Student: The target is phosphomannomutase from Bacillota: MQYRDTGRNSKCTPESWNKARKELIDAIVCMGYPEEFGEMIARNLRSEKMMRRMTAYLFSAKPRTAEEIADEMLALMSDRERWIAKKESEQANARYNEFLNGRSEEESK

The starting nanobody, numbered sequentially along its chain, is: QVQLQESGGGLVQPGGSLRLSCAASGTSVRSNWMGWYRQAPGKERELVASILRRGLTLYAESVEGRFTISRDNVKNTLYLQMNSLKPEDTAMYYCRDLDTKSWGQGTQVTVSS

Tutor: Every structure and binding effect we discuss is computed, and none is measured.

Student: The binder's R53, in CDR2, meets the target's E67 through packing, a salt bridge and a backbone hydrogen bond. With R53->Q, would you call the mutant a stronger or weaker binder?

Tutor: Weaker, by prediction. Q53 only grazes E67, and the binder shifts. Its R54 gains a salt bridge and backbone bond to E67, and its Y37 reaches the target's E36, but its E46 loses E36 and its Y59 and E61 lose the target's R43. The cost may lie in this wider rearrangement.

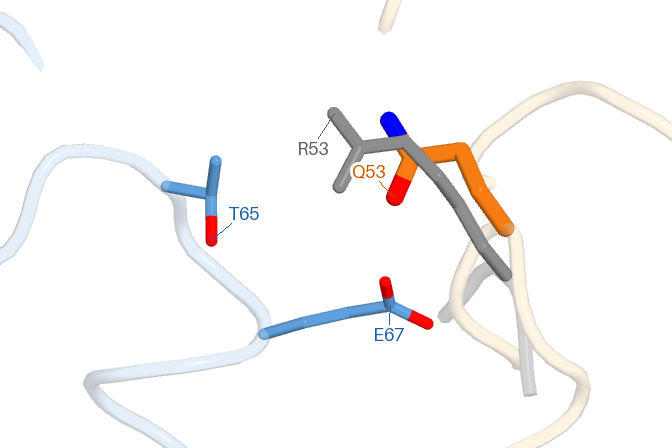
R53->Q beside the target's T65 and E67, with the old side chain gray, the new one orange and target residues blue. In every panel, a dashed line is a polar contact in that particular model; a bond that most other predictions lack is treated as absent in the text.

Student: Is R53->H, at that same contact with E67, likely to make the binder stickier?

Tutor: No, likely less sticky. H53 keeps only the backbone bond. The binder gains contacts with the target's P34, E36 and E67, but loses others with E36, F37 and R43, which may outweigh them. The starting sequence remains the working design.

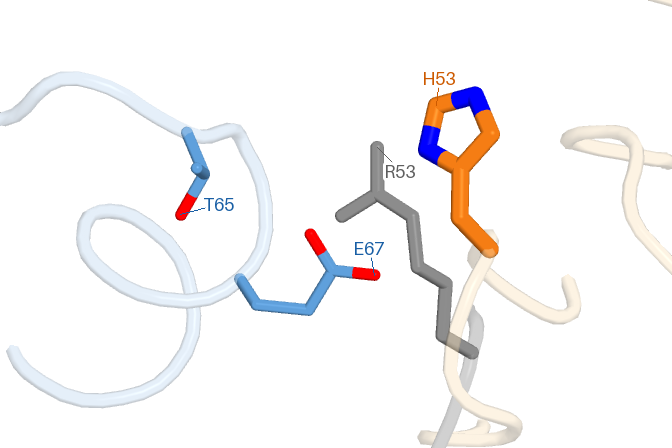
R53->H with the target's T65 and E67.

Student: Next door, the binder's L52 rests against the target's E67. Would you expect L52->H to destabilise the complex?

Tutor: Yes, it is likely destabilised severely. No reliable pose emerges, so I can't describe new contacts. A rigid, polar ring may be a poor replacement for leucine's flexible hydrocarbon.

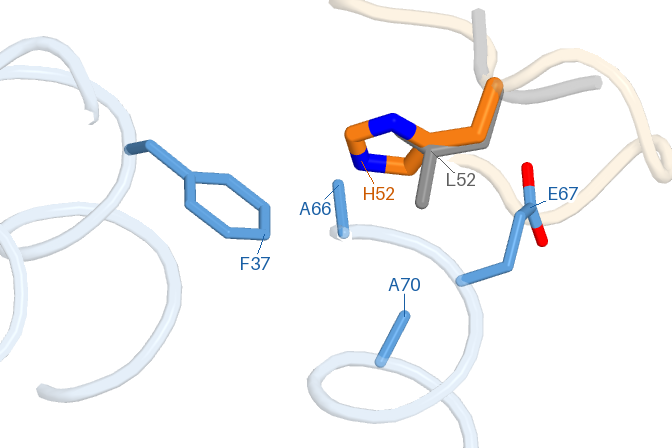
L52->H with the target's F37, A66, E67 and A70.

Student: The binder's L56, also in CDR2, lies against the target's L74. Any binding penalty from L56->D?

Tutor: Yes, a large predicted penalty, and the model cannot place the binder with confidence. Two leucines shelter each other from water, whereas aspartate probably brings a charge to a surface that offers it no partner.

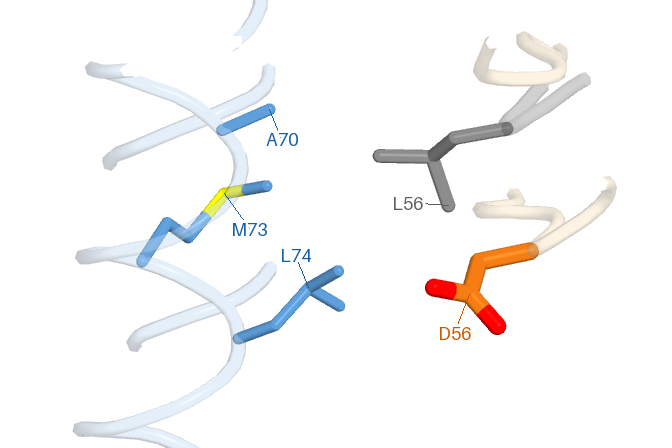
L56->D with the target's A70, M73 and L74.

Student: In CDR1, the binder's W33 packs against the target's Y33, F37 and A66. What is the expected binding outcome of W33->F?

Tutor: Probably improved binding. F33 keeps all three partners, and the binder's framework L47 now touches the target's P34 and F37. The smaller ring may preserve aromatic packing while letting the surfaces settle closer. This mutant becomes the working design.

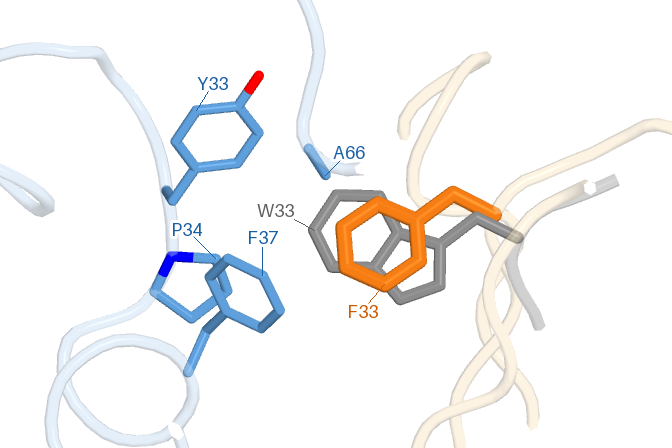
W33->F with the target's Y33, P34, F37 and A66.

Student: The binder's L58, in CDR2, sits against the target's F37, M40 and M73. Does L58->I make it a worse binder than the working design?

Tutor: Yes, it is predicted to bind far worse, with no trustworthy pose. Isoleucine is just as large and similarly hydrophobic, but it branches nearer the backbone. That suggests this patch is particular about shape.

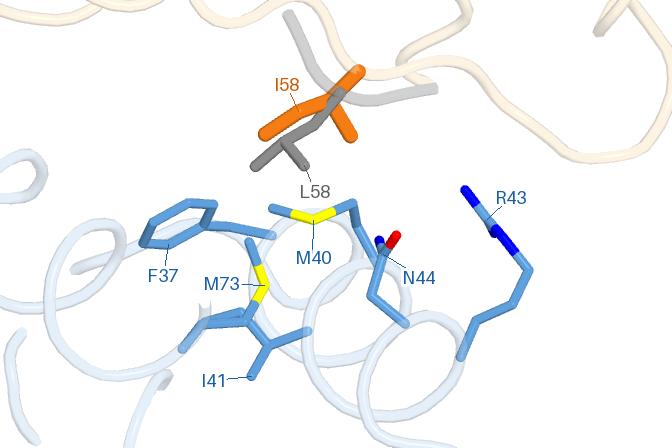
L58->I with the target's F37, M40, I41, R43, N44 and M73.

Student: The binder's L52 now touches both A66 and E67 on the target. Would L52->R give a stronger or weaker binder?

Tutor: Much weaker in the prediction, which settles on no dependable arrangement. Arginine could in principle pair with E67, but its long, charged side chain probably fits badly where leucine nestles against the helix.

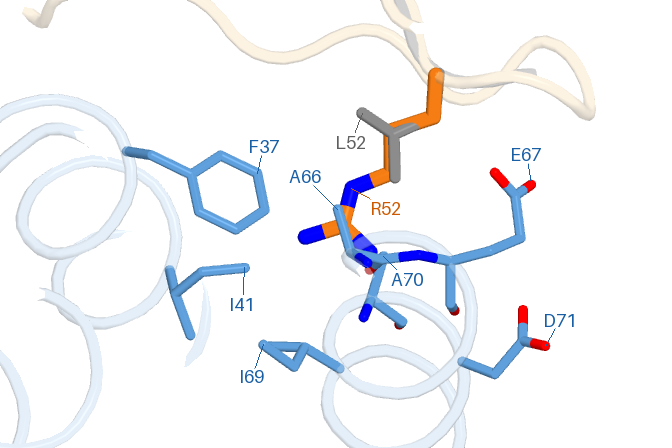
L52->R laid onto the earlier design's pose, with the target's F37, I41, A66, E67, I69, A70 and D71.

Student: The binder's F33 contacts the target's Y33, F37 and A66. Is F33->I likely to make it stickier?

Tutor: No, likely far less sticky, and its placement becomes uncertain. Isoleucine is hydrophobic, but presumably lacks the reach and flat face that a ring presents to those two target aromatics.

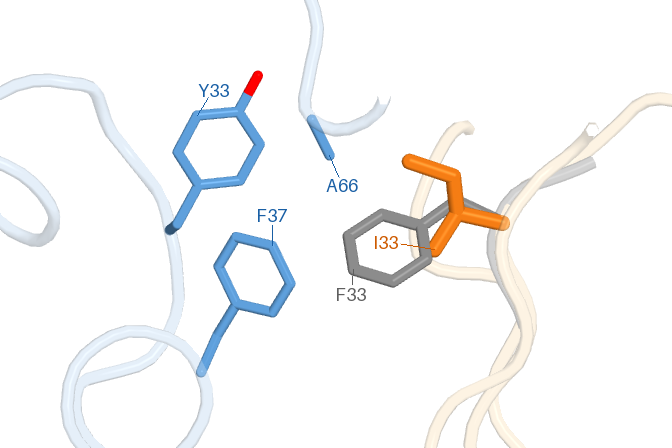
F33->I laid onto the earlier design's pose, with the target's Y33, F37 and A66.

Student: In the working design, the binder's R53 makes just a backbone hydrogen bond to the target's E67. Would you expect R53->V to destabilise the complex?

Tutor: No, the complex is likely stabilised. V53 keeps that bond, which needs no arginine side chain, and the binder's L52 gains contact with the target's A70. Compact valine may help the loop sit closer to the helix. The working design now carries both W33->F and R53->V.

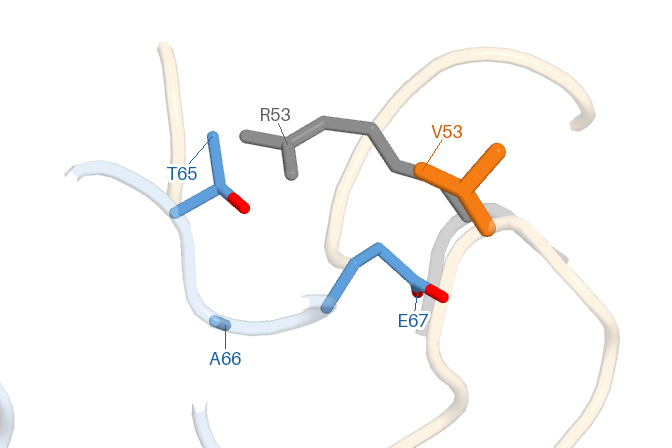
R53->V with the target's T65, A66 and E67.

Student: So the binder's L52 lies against the target's A66, E67 and A70. Any binding penalty from L52->F?

Tutor: Yes, a heavy one is predicted. F52 keeps those partners and adds the target's F37, so the contacts alone don't explain it. Since histidine and arginine also fare badly, I suspect the space suits leucine's size and shape.

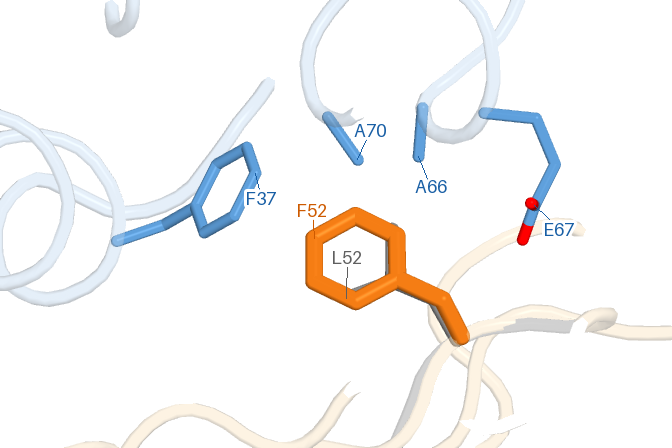
L52->F with the target's F37, A66, E67 and A70.

Student: The binder's Y59, in CDR2, forms a backbone hydrogen bond with the target's R43. What is the expected outcome of Y59->N?

Tutor: Probably unchanged binding. N59 makes the same bond, so the ring seems to add little at the interface. The working design keeps Y59.

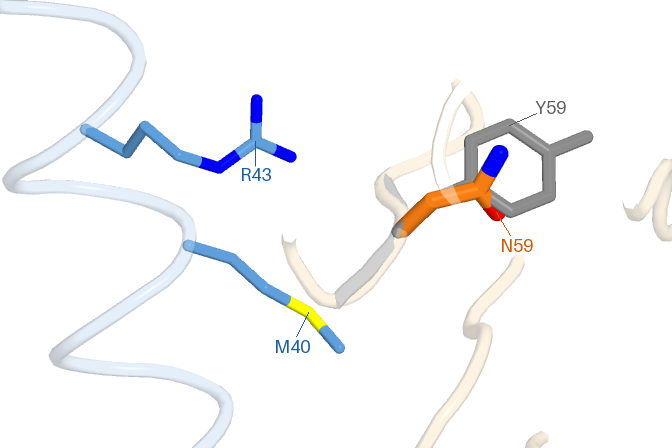
Y59->N with the target's M40 and R43.

Student: The binder's S50, in CDR2, only brushes the target's F37 and M40. Is the binder worse after S50->M than the working design?

Tutor: Yes, far worse by prediction. M50 packs against the target's E36 and F37, and the pose moves. The binder's L52, L56 and E61 gain contacts with the target's F37, A70 and R46 respectively, but its E46 loses E36 and its L47 loses P34 and F37. The longer side chain probably wedges the framework away.

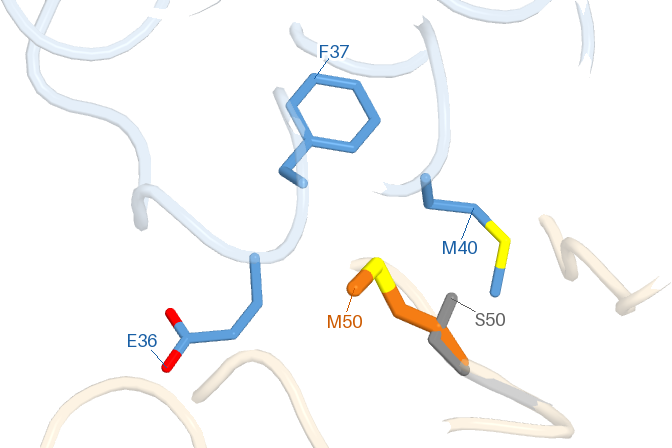
S50->M with the target's E36, F37 and M40, the old binder laid onto the new pose.

Student: The binder's R54, in CDR2, has salt bridges to the target's E67 and D71, plus a backbone bond to E67. Would R54->G make it stronger or weaker?

Tutor: Neither; predicted binding is comparable. G54 retains the backbone bond and loses both bridges. Salt bridges exposed to water often contribute little, which may be the case here. R54 stays in the working design.

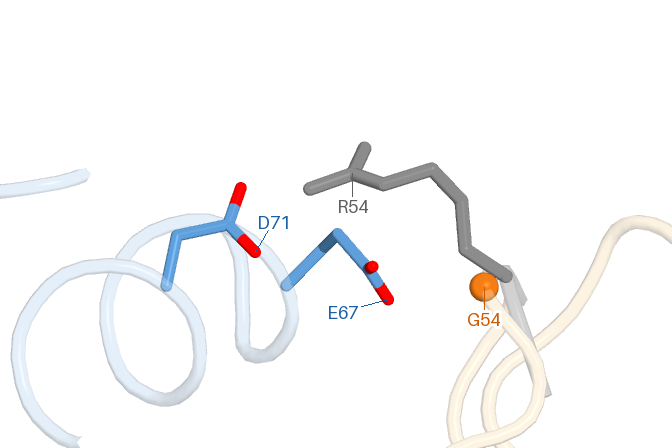
R54->G with the target's E67 and D71.

Student: Back to the binder's F33, against the target's Y33, F37 and A66. Is F33->N likely to make the binder stickier?

Tutor: No, likely much less sticky, with no convincing docked position. A small polar amide probably leaves this hydrophobic patch poorly covered. Together with the isoleucine result, that points to a need for an aromatic ring.

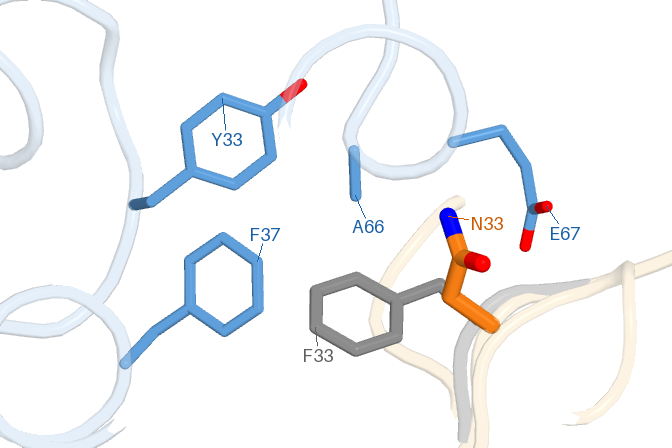
F33->N laid onto the earlier design's pose, with the target's Y33, F37, A66 and E67.

Student: The binder's L58 currently touches the target's F37 and M40. Would you expect L58->T to destabilise the complex?

Tutor: Yes, it is likely destabilised greatly, and the pose is unresolved. Threonine branches early like isoleucine, and is also shorter and more polar. Both may miss the space that leucine's forked tip fills.

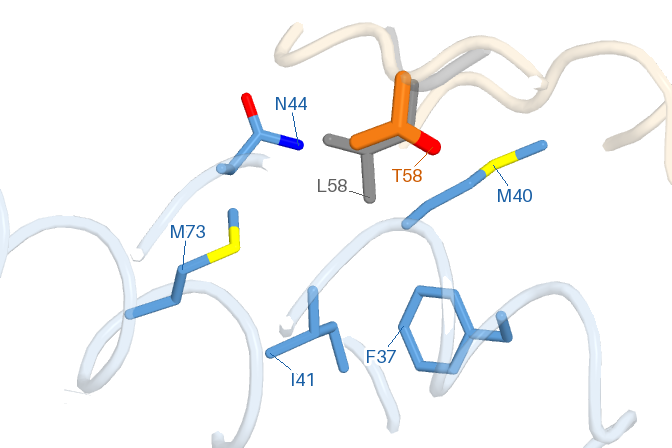
L58->T with the target's F37, M40, I41, N44 and M73.

Student: The binder's V53 holds the target's E67 by a backbone hydrogen bond. Any binding penalty from V53->F?

Tutor: Yes, a large one in the model. F53 keeps the bond and adds packing against E67, so the contacts offer no clear cause. A bulky ring may be awkward beside that charged residue, or may disturb the loop.

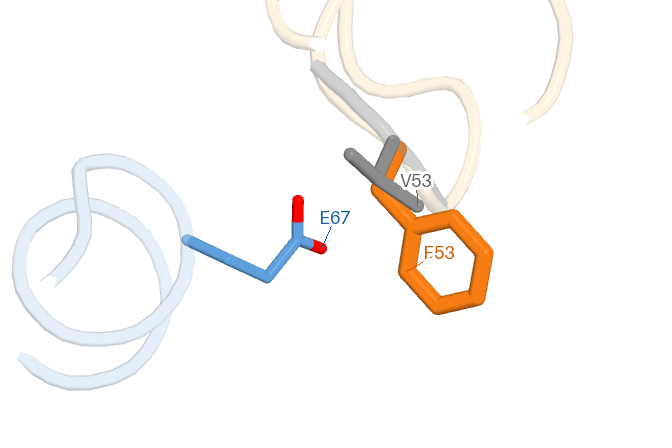
V53->F with the target's E67.

Student: Which design comes out best overall?

Tutor: The one with W33->F and R53->V, which has a confidently modelled interface and is predicted to bind far better than the start: QVQLQESGGGLVQPGGSLRLSCAASGTSVRSNFMGWYRQAPGKERELVASILVRGLTLYAESVEGRFTISRDNVKNTLYLQMNSLKPEDTAMYYCRDLDTKSWGQGTQVTVSS

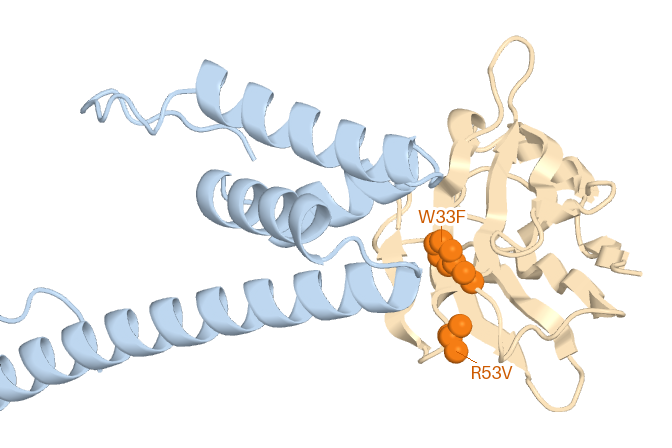
The whole final complex, with the target pale blue, the binder pale orange and the side chains that differ from the start as orange spheres.

Student: What does this target want from a binder?

Tutor: The predictions favor closely fitted hydrophobic side chains on its helical surface. At binder position 33 they favor an aromatic against the target's Y33, F37 and A66, with phenylalanine ahead of tryptophan. They favor leucine at 52 against A66, E67 and A70, at 56 against L74, and at 58 against F37 and M40. The binder's L47 also covers the target's P34, E36, F37 and M40, though no substitution tests it.

Valine is the best residue tried at binder position 53, and a small serine suits 50. Positions 54 and 59 look more forgiving, as the substitutions there keep their backbone bonds to the target's E67 and R43.

The predictions argue against charged or polar replacements in the hydrophobic patches, rings at 52 or 53, early branching at 58 and extra length at 50. On this surface, fit appears to matter more than added contacts or salt bridges.